The target, a GNAT family N-acetyltransferase from Clostridia: MALSLQKSEKHITTVDDIPIGVISLENRGEGNYYLGCLCLIPEYQHRGLGTGAFKYALEYYSDWRTITLVTPEDKTEDINFYTKKCGFCINGSEMDGNVKVVKFILQRDI

The starting design, a 68-residue minibinder: SLRLINIENMSIDEIIEFVKRARDRVKGRPKVREILSSLLEQLEAAKLFGDGDDVADILVEVLRREAS

A model of the two together, with the target as the first chain:
Amino acid sequence: MALSLQKSEKHITTVDDIPIGVISLENRGEGNYYLGCLCLIPEYQHRGLGTGAFKYALEYYSDWRTITLVTPEDKTEDINFYTKKCGFCINGSEMDGNVKVVKFILQRDI
Amino acid sequence: SLRLINIENMSIDEIIEFVKRARDRVKGRPKVREILSSLLEQLEAAKLFGDGDDVADILVEVLRREAS
Repeated sequence: MALSLQKSEKHITTVDDIPIGVISLENRGEGNYYLGCLCLIPEYQHRGLGTGAFKYALEYYSDWRTITLVTPEDKTEDINFYTKKCGFCINGSEMDGNVKVVKFILQRDI
Repeated sequence: SLRLINIENMSIDEIIEFVKRARDRVKGRPKVREILSSLLEQLEAAKLFGDGDDVADILVEVLRREAS
């Protein structure tokens, strides 16, 4: 069997060695990643740390070509964060059970 | 200073020690200290009673819960 370890890698976001959040990406092949989690505990929110964690992850996954994610449509602050701070574009919506989610895509300009 | 730590290759003992040191450094932020104490309780329980639970999943679950 070729390499069989194809799972989301989870990273703990730290500030001064204090664990304050999580970011995880799932490798979907050919430089396509799904952002499964990007979260910070409340005391560390709204300080640019979410953007910093995301950009750190993009340097780590230097082969990236696209990043995708979904977020419930009523999470306005998250939608603004992904579009205004991370450069994502809205790429439609879909139903996840009874919850409507907004779809996002970030494409690398190379 | 912000850093990402990939914990997939750390032992449960190394992660527990990392969180203990972080808790000791978080003076003056009692809610953060509570979160770290809760995390330690779950990590210690996983060490004693875990059936191959992924330590990374424990960290993610606790931090995600506290982030919401």

The site centered on a target strand running from Lys10 to Val15. The binder's opening strand paired with it, directing Leu2 and Leu4 toward the target helix bearing Leu49 and Tyr56. The binder's helices covered target Ile18, Pro19, Val22 and the stretch from Cys37 to Tyr44. All structures and effects on binding described here were computed, and none was tested experimentally.

The first step, S1Y+A22I+V26A, was expected to hurt badly. Binder Ser1 had hydrogen-bonded to target Asp16, while Ala22 and Val26 rested against target Ile18. The variant could not be placed reliably on the target, so its contacts offered no explanation. The starting sequence remained the working design.

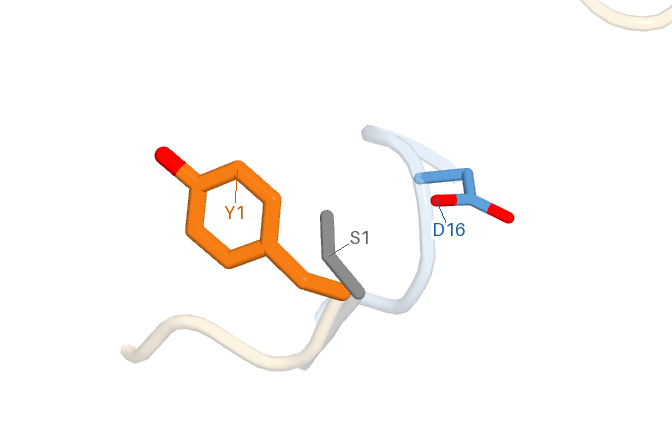
S1Y beside target Asp16, with the old side chain in gray, the new one in orange and target residues in blue. These views use one predicted model apiece and draw its polar contacts as dashes; only those that persist from model to model count as bonds in the text.

F18K+R25G+E66T came out behind in the prediction. Binder Phe18 had lain across target Thr14, Asp17 and Pro19, and Arg25 had bonded to the backbone of target Asp16. Neither replacement kept a stable contact, while position 66 stayed peripheral. Exchanging a flat ring for a flexible, charged chain plausibly left that patch poorly covered.

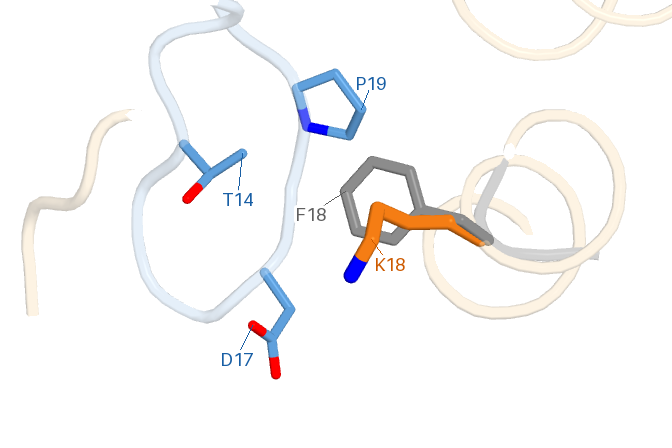
F18K with target Thr14, Asp17 and Pro19.

With R3K+R29K+V60A, predicted binding was essentially unchanged, and the mutations were not kept. Binder Lys3 preserved the backbone bonds to target Thr14, and Ala60 still reached target Lys10 and Val22. Lys29 kept a hydrogen bond to target Tyr44 but lost arginine's salt bridge with target Glu43, suggesting that this bridge was dispensable.

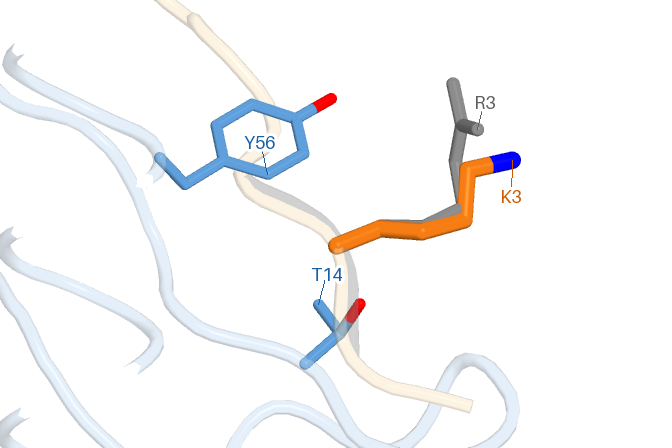
R3K with target Thr14 and Tyr56.

S1K+R29V+A67L fell far behind in the prediction. Binder Lys1 retained only the backbone pairing with target Asp16, and the short Val29 lost hold of target Glu43 and Tyr44. Leu67 still lay against target Cys39 and Leu40, but the hydrogen bond to target Gln45 disappeared. With three separate regions weakened, no single mutation could be blamed.

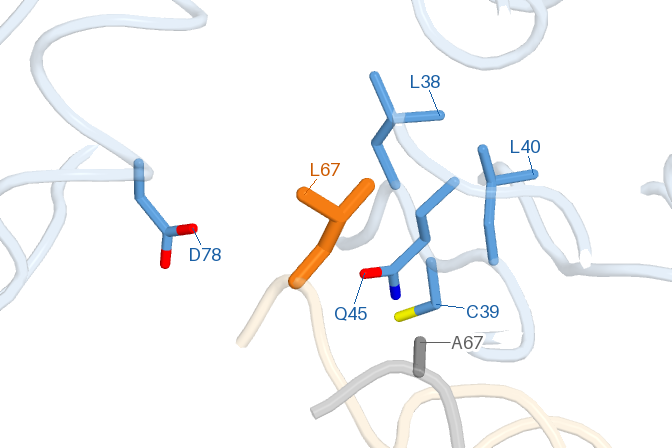
A67L near target Cys39, Leu40 and Gln45, with the old binder laid onto the new pose.

The next step, F18V+R29H+V32L, was expected to hurt. Binder Val18 no longer engaged the patch that phenylalanine had covered, and His29 only grazed target Glu43. Leu32 left valine's place among target Ile41, Glu43 and Tyr44 and met target Ile18 instead. Hydrophobic character alone apparently did not suffice without a matching shape.

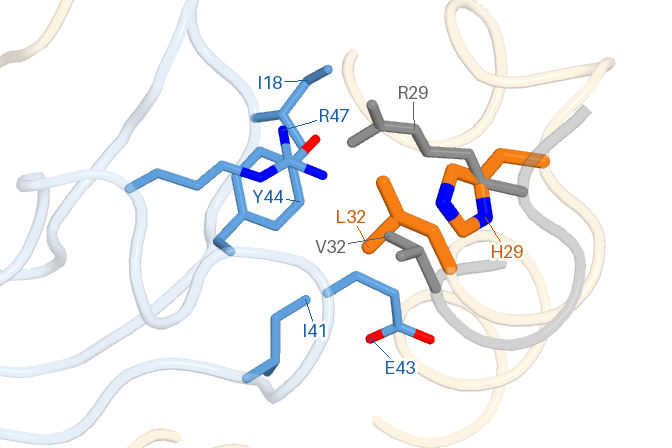
V32L and R29H with target Ile18, Ile41, Glu43, Tyr44 and Arg47.

I5L+I7P+L63I came out ahead in the prediction and became the working design. All three binder positions kept their partners: Leu5 paired with target Ile12 and touched Thr14, Pro7 leaned on target Ile12, and Ile63 met target Ile12, Gly21 and Val22. Target Ala53 passed from binder Leu4 to Leu2, and binder Asn6 lost its bond to target Tyr60. These shifts did not explain the gain, though proline may have stiffened the loop after the strand.

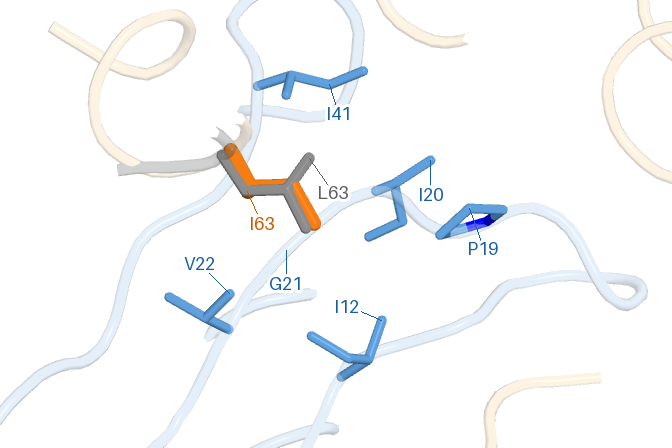
L63I among target Ile12, Gly21, Val22 and Ile41.

A large loss of binding was predicted for F18Y+V32K+V60I. Binder Tyr18 bonded to the backbone of target Asp17 and still covered Pro19, but left Thr14. Lys32 gained a hydrogen bond to target Tyr44 while losing target Ile41, and Ile60 kept target Val22 but not Lys10. The new polar bonds seemingly could not repay the lost packing.

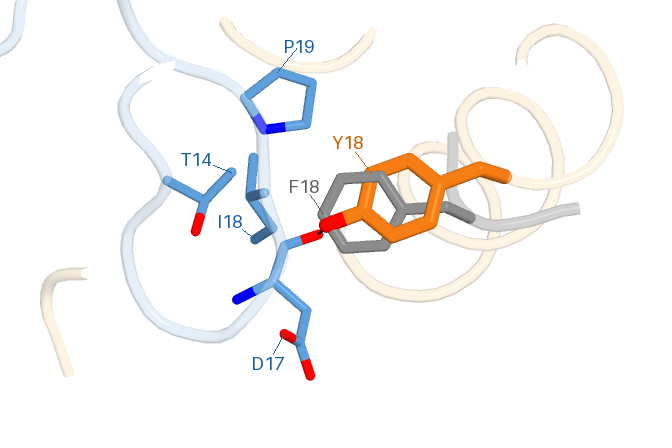
F18Y with target Thr14, Asp17, Ile18 and Pro19.

L5A+F18Y+A22V was expected to hurt severely. Binder Ala5 maintained the strand pairing, but neither it nor Tyr18 touched target Thr14. Binder Val22 met target Ile18 as alanine had. Farther away, binder Leu2 lost target Leu49, Ala53 and Tyr56, suggesting that the strand had shifted from its hydrophobic seat.

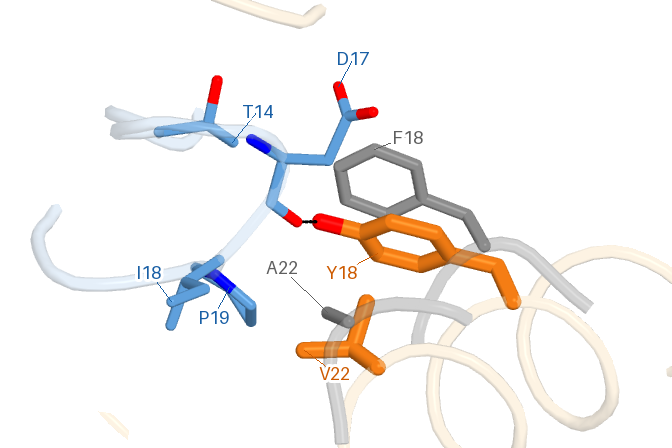
F18Y and A22V beside target Thr14, Asp17, Ile18 and Pro19.

K47R+L59F+A67S came out about level in the prediction and was not adopted. Binder position 47 stayed out of the interface. The larger Phe59 added target Pro19 and Val22 to leucine's contact with Ile12, whereas Ser67 only brushed the surface around target Leu40, where alanine had packed. Binder Ile63 also lost target Ile12, so gains and losses may have canceled.

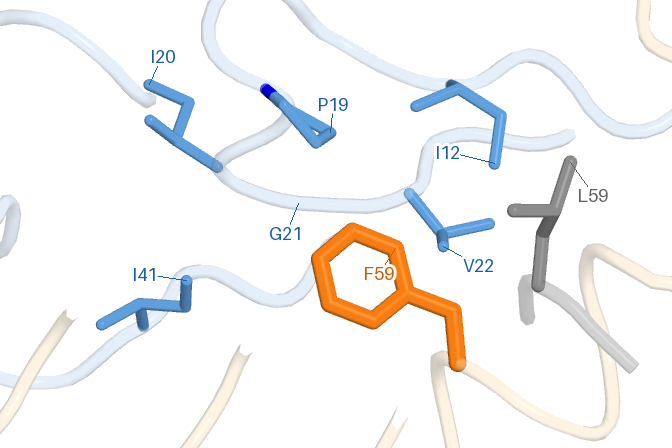
L59F with target Ile12, Pro19, Gly21 and Val22.

The prediction put L2F+L4N+A22L far behind. The binder's two strand leucines had filled a largely hydrophobic surface including target Ile23, Leu49, Tyr56 and Ala57. A polar asparagine would probably suit it poorly, and leucine at binder position 22 might crowd target Ile18. No dependable model of the complex emerged, so both ideas remained conjecture.

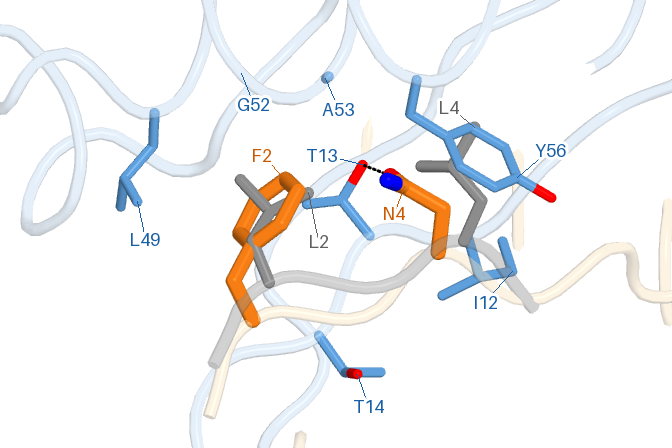
L2F and L4N near target Thr13, Leu49, Gly52, Ala53 and Tyr56.

R3N+N6Q+A22R was expected to hurt. Binder Asn3 added a hydrogen bond to target Tyr56, Gln6 made one to target His11, and Arg22 traded alanine's contact with target Ile18 for a salt bridge with Asp17. However, binder Phe18 lost target Thr14 and Asp17, and Val32 lost target Tyr44. The long arginine may have displaced the neighboring ring, making the extra polar bonds a poor exchange.

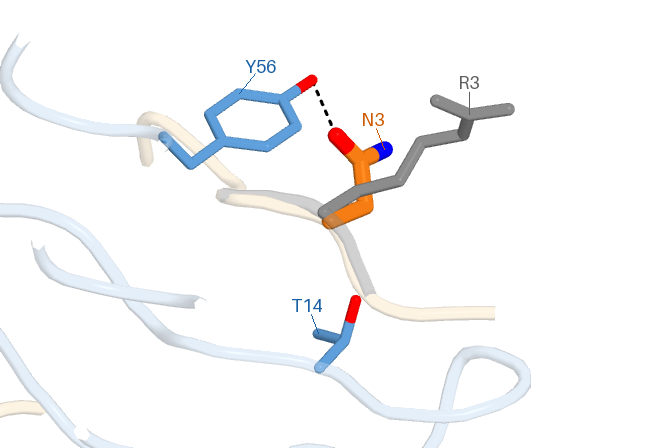
R3N with target Thr14 and Tyr56.

A22G+I35V+L39F was expected to help, and all three mutations joined the working design. Binder Gly22 only skimmed target Asp17, Ile18 and Pro19, but binder Val19 now reached target Pro19 and Arg25 lay against target Ile18. Removing the side chain may have let the first helix settle closer, consistent with the setbacks whenever position 22 was enlarged. Binder Val35 kept target Ile41, Phe39 stayed off the interface, and Ile63 lost target Ile12 and Gly21. No mutation could be credited alone.

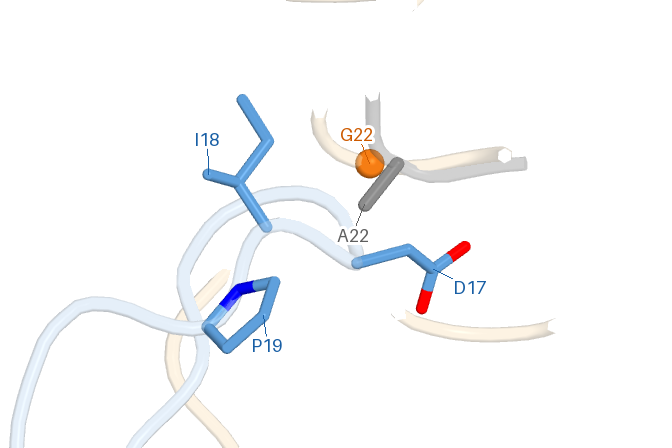
A22G beside target Asp17, Ile18 and Pro19.

S1A+R25E+V26Y came out behind in the prediction. Binder Ala1 kept the bonds to target Asp16, and Tyr26 still met target Ile18. Glu25 lost arginine's contact with that isoleucine, and binder Val32 slipped off target Ile41. A negative charge near target Asp16 and Asp17 may also have been unfavorable.

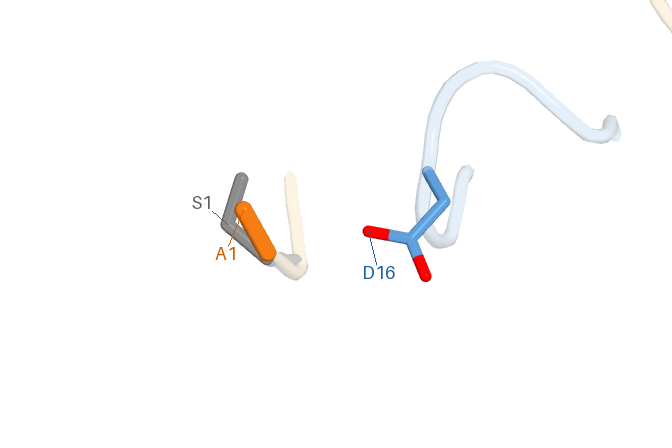
S1A beside target Asp16.

The step V32G+V35L+A56Q was likewise expected to hurt. Binder Gly32 made a backbone hydrogen bond to target Glu43 but had no side chain to fit against Ile41 and Tyr44. Leu35 retained target Ile41, and Gln56 added a bond to the backbone of target Lys10, while binder Leu59 lost target Ile12. Lost nonpolar contact again seemed the likeliest cost.

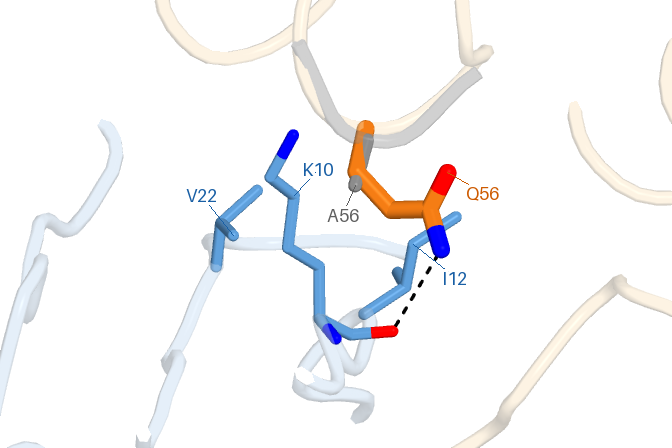
A56Q with target Lys10, Ile12 and Val22.

R3Y+L4V+V32D trailed by a wide margin in the prediction. Binder Tyr3 gained contacts with target Tyr56 and Asp17, but the shorter Val4 no longer reached target Thr13, Ile23 or Ala57. Binder Leu2 also lost much of its grip on the target helix. Asp32 gave up target Ile41 and Tyr44 and put a negative charge beside Glu43, probably adding repulsion to the poorer fit.

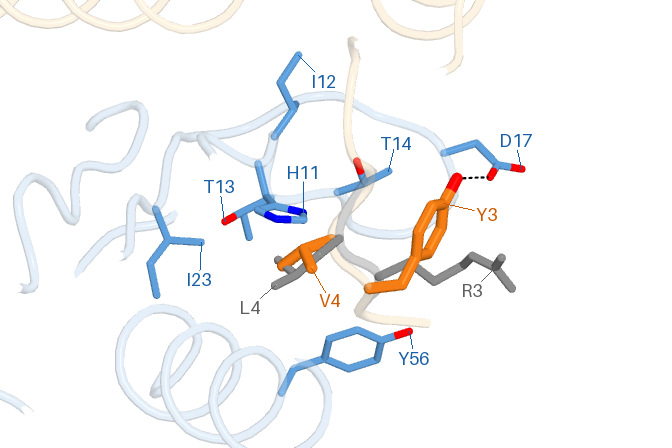
L4V and R3Y with target His11, Thr13, Thr14, Ile23 and Tyr56.

L4F+L5I+R29M made little predicted difference and was not carried forward. Binder Phe4 kept most of leucine's partners, exchanging target Thr13 for Tyr60, and Ile5 still covered target Thr14. Met29 replaced the hydrogen bond to target Tyr44 with packing and removed a positive charge near target Arg47. These positions appeared to accept other sizable hydrophobic side chains.

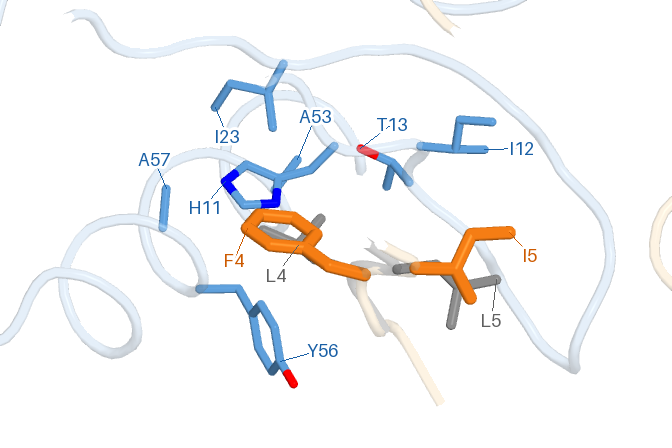
L4F and L5I with target His11, Ile12, Ile23, Tyr56 and Ala57.

L2N+L5V+V32T came out behind in the prediction. Binder Asn2 made only glancing contact with the hydrophobic surface that leucine had filled, and Val5 stayed paired but fell short of target Thr14. Thr32, similar in shape to valine, kept target Ile41 and Tyr44 and hydrogen-bonded to Glu43, so the strand was the more likely source of the loss.

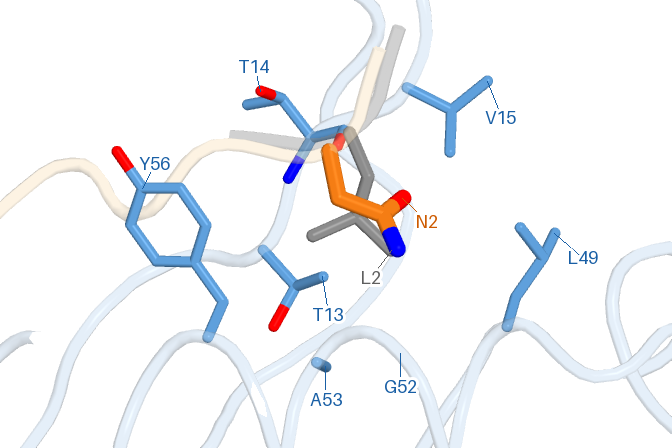
L2N with target Val15, Leu49, Gly52, Ala53 and Tyr56.

The best design combined I5L+I7P+L63I with A22G+I35V+L39F. It came out far ahead of the start in the prediction, with a confidently modeled interface.

Its sequence: SLRLLNPENMSIDEIIEFVKRGRDRVKGRPKVREVLSSFLEQLEAAKLFGDGDDVADILVEVIRREAS

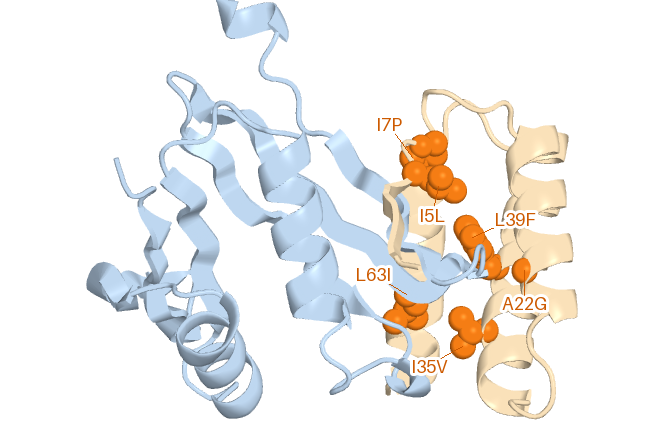
The final complex, with the target in pale blue, the binder in pale orange and side chains that differ from the start as orange spheres.

Although every step changed several positions together, the predictions consistently favored a binder strand paired with target Ile12, Thr14 and Asp16 and backed by hydrophobic side chains. Leucine suited binder position 2, leucine or phenylalanine suited position 4, and leucine or isoleucine was long enough at position 5 to cover target Thr14.

Beyond the strand, they favored binder Phe18 over target Thr14, Asp17 and Pro19, glycine at position 22 with Arg25 nearby, and compact valines at positions 32 and 35 against target Ile41. Nonpolar residues at binder positions 59, 60 and 63 covered the surface from target Ile12 and Val22 to Ile41, while Asp54 and Asp57 formed salt bridges with target Lys10. Binder position 29 tolerated arginine, lysine or methionine, all long enough to reach target Tyr44.

The predictions argued against small or polar side chains at binder positions 2, 4 and 5, replacing Phe18, adding bulk at 22, and placing charge at 32. Extra hydrogen bonds generally did not rescue designs that had lost close nonpolar packing.